The target is the flagellar protein FliJ from Caldimonas. The site considered here is almost entirely helical and mixes aromatic, aliphatic, polar and charged side chains.

Target sequence: MHPSLQPLMLALEVAERDRDQAQSTVLRLRHQMEAAQSQARQLEDYRRDYQQRWGERFQTQGSVQIMHCYHGFMSRLDQAGTHQQAAVQRIQHHLDQAVQVLREREMRAASIRKLIERRQNEIDKARSRQEQKLTDEQASRIAWARRAAGSNDLAIA

The starting design is a minibinder of 88 residues: MSPADERMERAFDYIEQNIRFNKEVFAEDLAAARASGASDDEREAAEAFYELLKLTDDLKELRALRREWRALMRELRKDPEFRRRLFD

Every effect reported here rests on how a structure prediction model scores the interface, so structures and outcomes alike are computed rather than measured. Each round makes a replacement in the running best, and the replacement is carried forward only if the result is superior.

Problem: The starting design has no reliable placement on FliJ, so we cannot say what its F49, in helix 2, touches. What does F49L do?

Solution: The score is essentially unchanged. With leucine in place of the ring, the placement remains uncertain, leaving no contacts to interpret.

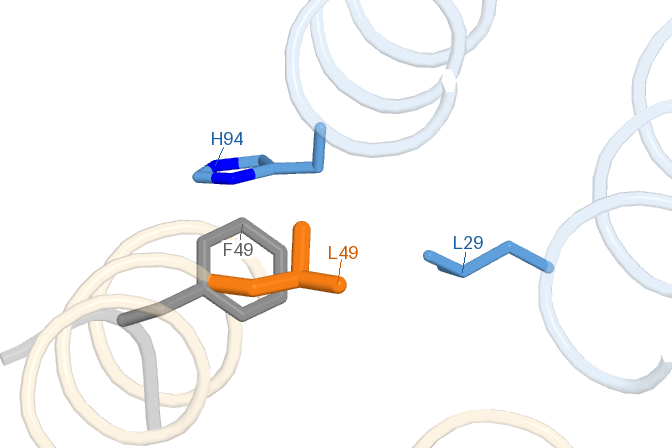
F49L is shown with the old side chain in gray, the new one in orange, and target residues L29 and H94 in blue. These views use one predicted model apiece and draw its polar contacts as dashes; the description keeps to bonds found in a majority of the models.

Problem: Binder A71, also in helix 2, likewise has no assignable partner. What comes of A71T, which adds a branch and a hydroxyl?

Solution: It ties with the starting design, and the binder still has no settled position.

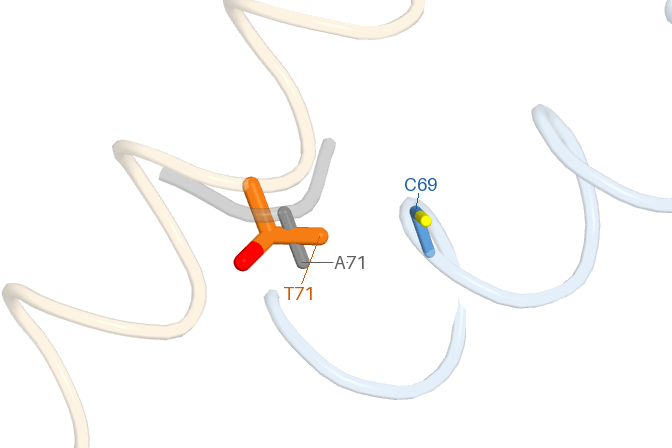
A71T is shown beside target C69.

Problem: In helix 1, the contacts of binder N22 are also unknown. How does N22P fare?

Solution: It is inferior by the score. There is no trustworthy complex to inspect, but proline lacks the backbone hydrogen-bond donor that a helix uses and may disrupt helix 1.

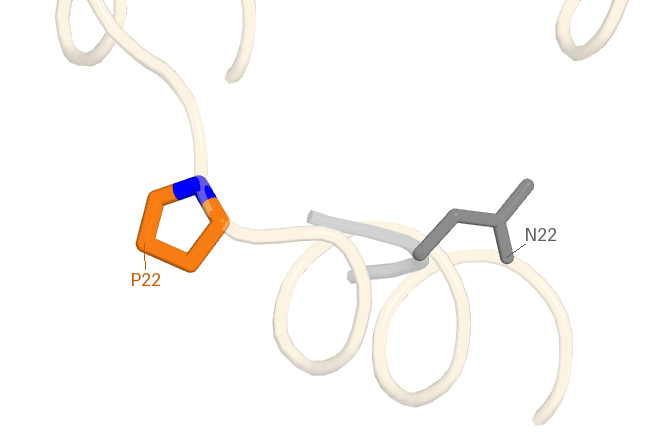
N22P is shown with the old binder laid onto the new pose and no target residue near enough to draw.

Problem: Binder R85 sits in helix 3, with no established contacts. What follows when R85E reverses its charge?

Solution: The variant is superior by the score and becomes the running best. The binder now docks in a credible position, where E85 forms a salt bridge with target R57. Attraction has probably replaced repulsion between arginines.

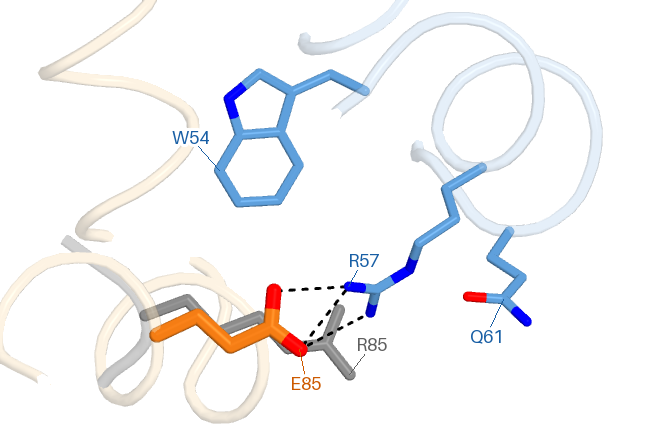
R85E is shown with target W54, R57 and Q61.

Problem: Binder E85 pairs with target R57. What if E85W puts a large aromatic ring there?

Solution: By the score this is inferior, and the docking becomes uncertain again. Since neither arginine nor tryptophan gives a settled complex, the negative charge seems to be what matters.

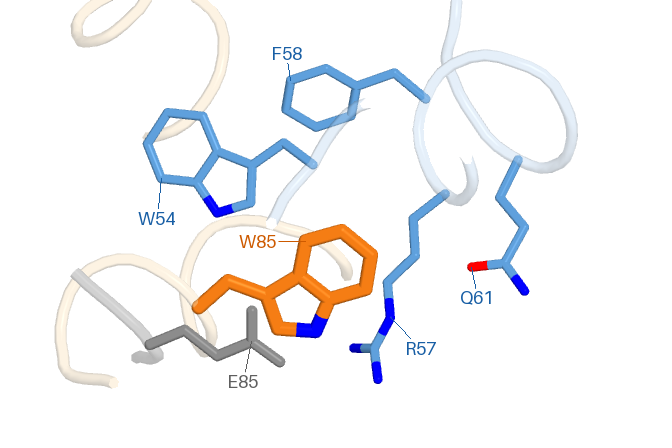
E85W is shown with target W54, R57, F58 and Q61.

Problem: Binder F82, in helix 3, rests against target R57, F58, Q61 and I66. How does F82M compare?

Solution: Methionine proves inferior by the score, and the model no longer places the binder reliably. A flexible chain may be a poor substitute for a broad, rigid ring.

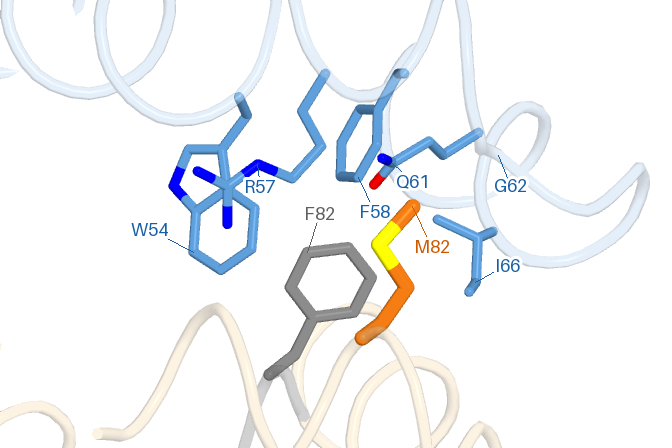
F82M is shown among target W54, R57, F58, Q61, G62 and I66.

Problem: Binder E61, in helix 2, lies against target H83 and hydrogen-bonds to it. What happens when E61D shortens the acid?

Solution: The score holds about level, so E61 stays. Aspartate only grazes H83, and binder F49 loses contact with target L29, suggesting that these interactions contribute little.

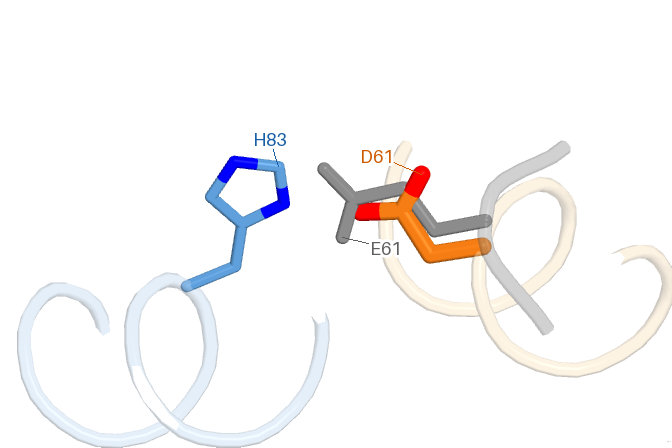
E61D is shown beside target H83.

Problem: Return to binder F82 and its target partners R57, F58, Q61 and I66. What does the branched side chain of F82L do?

Solution: The result is inferior by the score, with no dependable docking. Leucine and methionine are both hydrophobic, so the size or flatness of phenylalanine probably counts here.

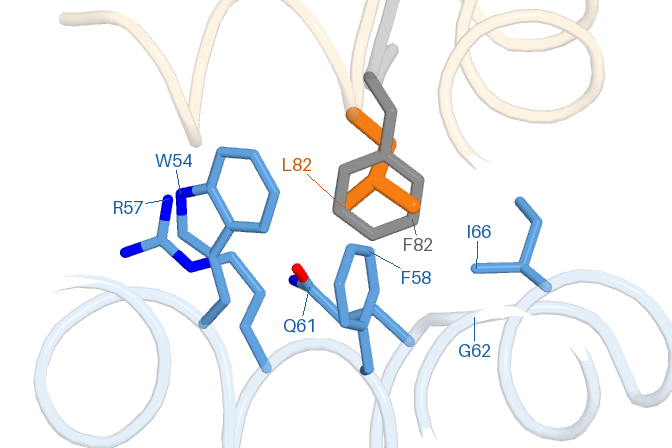
F82L is shown among target W54, R57, F58, Q61, G62 and I66.

Problem: Binder V25, in helix 1, makes no consistent contact with FliJ. What is the effect of the extra carbon in V25I?

Solution: It is on a par with the running best and is not kept. I25 reaches target Q32, and binder Y14 meets target Q42, without evident benefit.

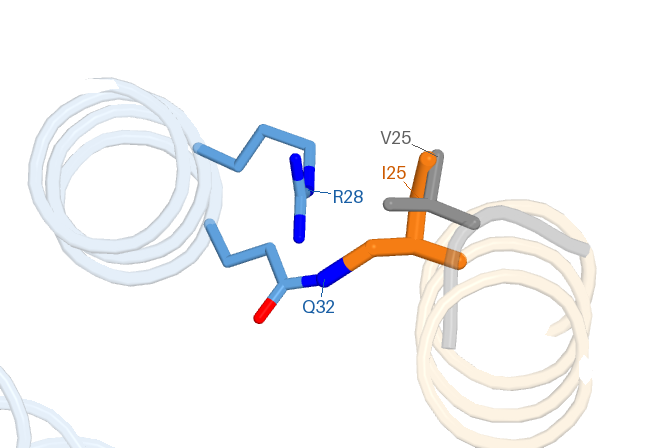
V25I is shown with target R28 and Q32.

Problem: What about V25Y, which exchanges that same unengaged valine for a much larger ring?

Solution: Again the score scarcely moves, and valine remains. Tyrosine lies against target R28 and Q32, so added contact alone need not improve a design.

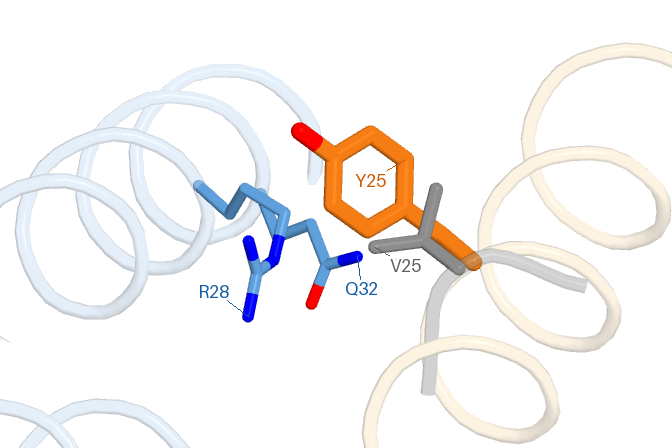
V25Y is shown with target R28 and Q32.

Problem: Binder E75, in helix 2, leans on target Q65 and I66. How does the hydrophobic replacement E75I fare?

Solution: It comes out inferior by the score, and the binder's position is no longer well defined. Glutamate's reach and polar tip may suit this partly polar patch better than a branched hydrocarbon does.

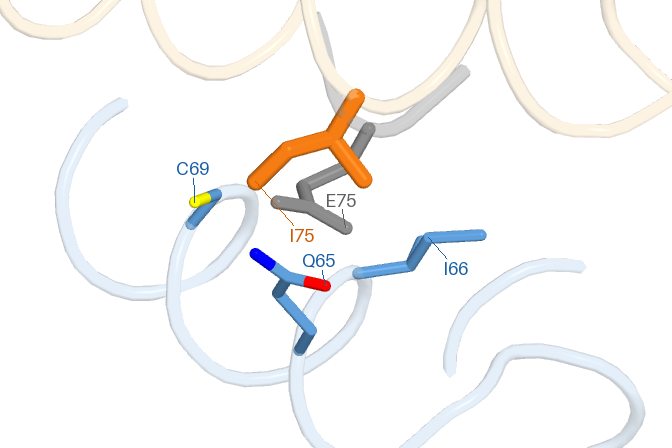
E75I is shown with target Q65, I66 and C69.

Problem: In the running best, binder A71 just brushes target C69. What does A71K, long and positively charged, change?

Solution: The two designs are comparable by the score, and alanine stays. Lysine makes only the same glancing contact.

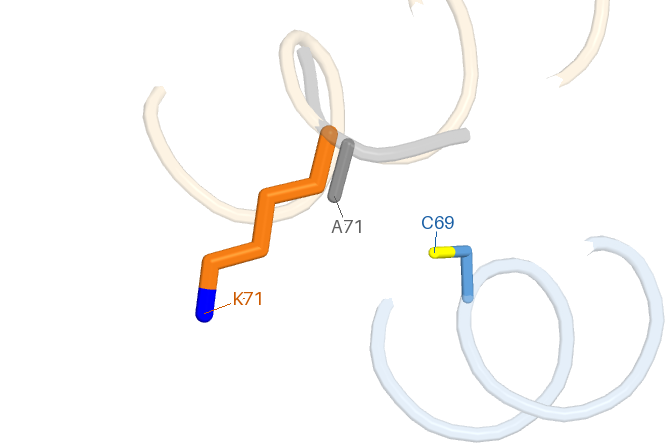
A71K is shown beside target C69.

Problem: And if A71S puts a small polar group at that light contact with target C69?

Solution: This is another tie. Serine still skims C69, while binder F49 parts from target L29. Position 71 appears peripheral, which fits its tolerance of threonine, lysine and serine.

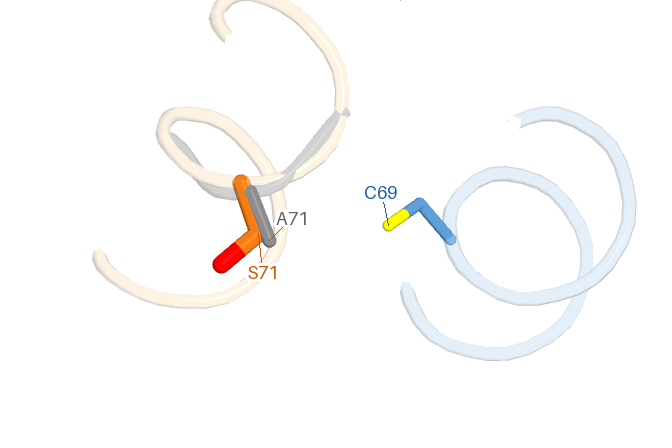
A71S is shown beside target C69.

Problem: Binder E51, in helix 2, has no regular partner on the target. What follows from E51M, which trades the acid for a flexible nonpolar chain?

Solution: It is far superior by the score, making R85E+E51M the running best. M51 settles against target H83, and the binder shifts. Its Y14 and F21 gain target Q42 and Q32 respectively, while its R7 approaches the like-charged target R53. Binder F26 leaves target Q32, binder F49 leaves target L29, and binder W69 loses a hydrogen bond to target Y50. Methionine plausibly covers the histidine ring without burying a charge, though the wider rearrangement may supply part of the gain.

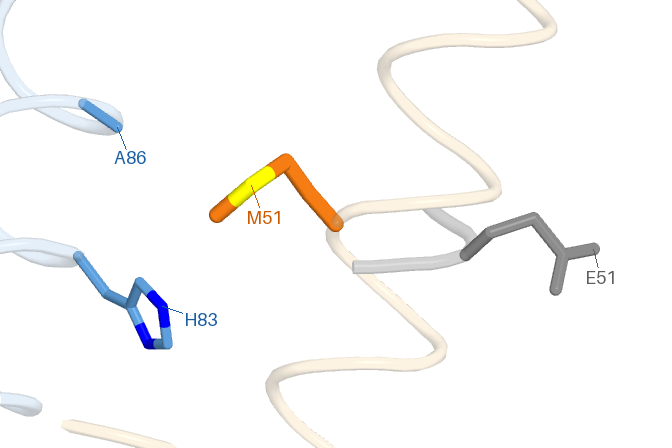
E51M is shown with target H83 and A86, the old binder laid onto the new pose.

Problem: Binder M8, in helix 1, touches target Y50 and F73. What does M8F do there?

Solution: By the score it is superior by a wide margin, and it joins the running best. F8 keeps both partners, adds target W54, and makes a hydrogen bond to Y50 involving the backbone. Binder R7 now rests on target R53. Binder L86 exchanges target W54 for Q61 and gains a backbone hydrogen bond with target R57. A rigid ring probably fills this aromatic cluster more fully than methionine.

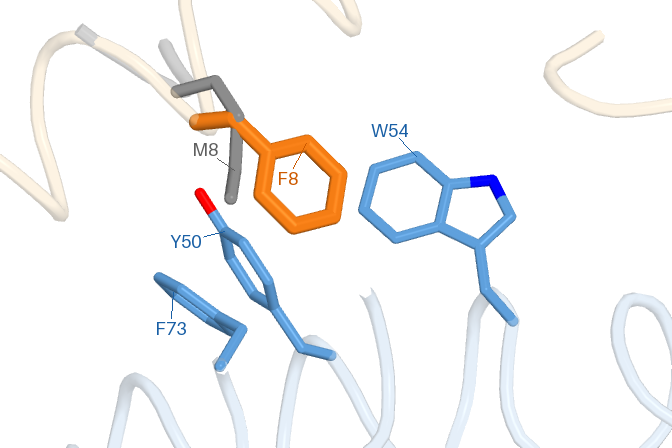
M8F is shown with target Y50, W54 and F73.

Problem: One helical turn along, binder A11 nestles against target Y46, Y50 and F73. What does A11F do there?

Solution: This replacement is inferior by the score, so alanine stays. F11 keeps those partners and adds target L77, and binder W69 reaches target F73. However, binder R7 and F8 lose their backbone hydrogen bonds with target Y50, and R7 no longer packs against target R53. The ring may wedge apart helices that alanine lets sit close.

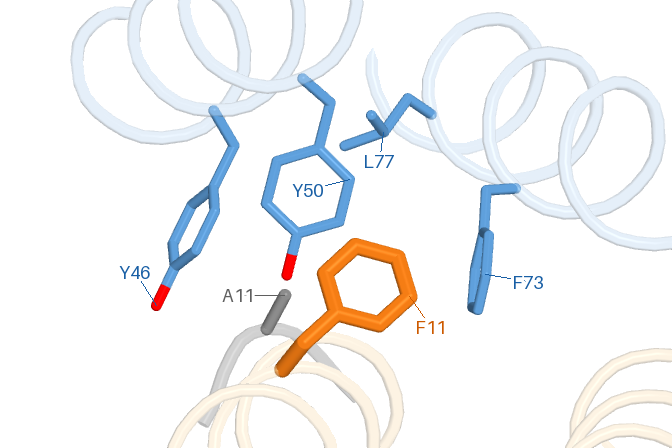
A11F is shown with target Y46, Y50, F73 and L77.

Problem: Binder E47, in helix 2, has no lasting contact with FliJ. What happens when E47T removes its charge?

Solution: The score is much the same, and the running best stands. Threonine does not engage the target either, and a new contact between binder K54 and target H83 brings no clear advantage.

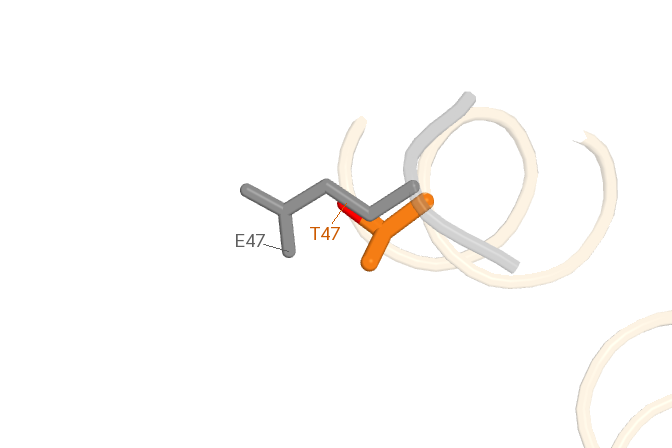
E47T is shown with no target residue near enough to draw.

The overall best is M8F+E51M+R85E, which is far superior to the start by the score and has a confidently predicted interface.

Its sequence: MSPADERFERAFDYIEQNIRFNKEVFAEDLAAARASGASDDEREAAEAFYMLLKLTDDLKELRALRREWRALMRELRKDPEFRRELFD

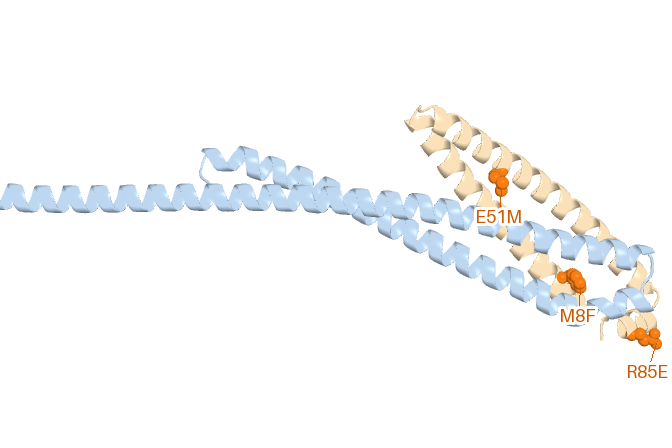
The whole final complex is shown with the target in pale blue, the binder in pale orange, and the side chains that differ from the start as orange spheres.

What, then, does FliJ want from a binder? The predictions favor an aromatic ring at binder position 8 against target Y50, W54 and F73, a nonpolar chain such as methionine at 51 against target H83, and a small residue at 11. They also favor an acid at binder position 85, phenylalanine at 82 and glutamate at 75, although these were tested before the binder shifted. In the final model, F82 retains only target I66, and neither E75 nor E85 has a steady contact.

Other binder residues carry the modelled interface without having been varied. Y14, I15 and F21 lay rings and hydrocarbon along the target helices, and L86 and F87 cover target F58. Binder acids meet target arginines: E28 pairs with R28, D29 with R90, and both D58 and E61 with R76.

The predictions argue against a bulky ring at binder position 11, methionine or leucine at 82, isoleucine at 75, and arginine or tryptophan at 85. They also disfavor proline at 22, where the final design's asparagine hydrogen-bonds to target Q84. The replacements tried at 25, 47, 49, 61 and 71 make little difference. Overall, they favor side chains that fit their patch of FliJ over those that merely touch more of it.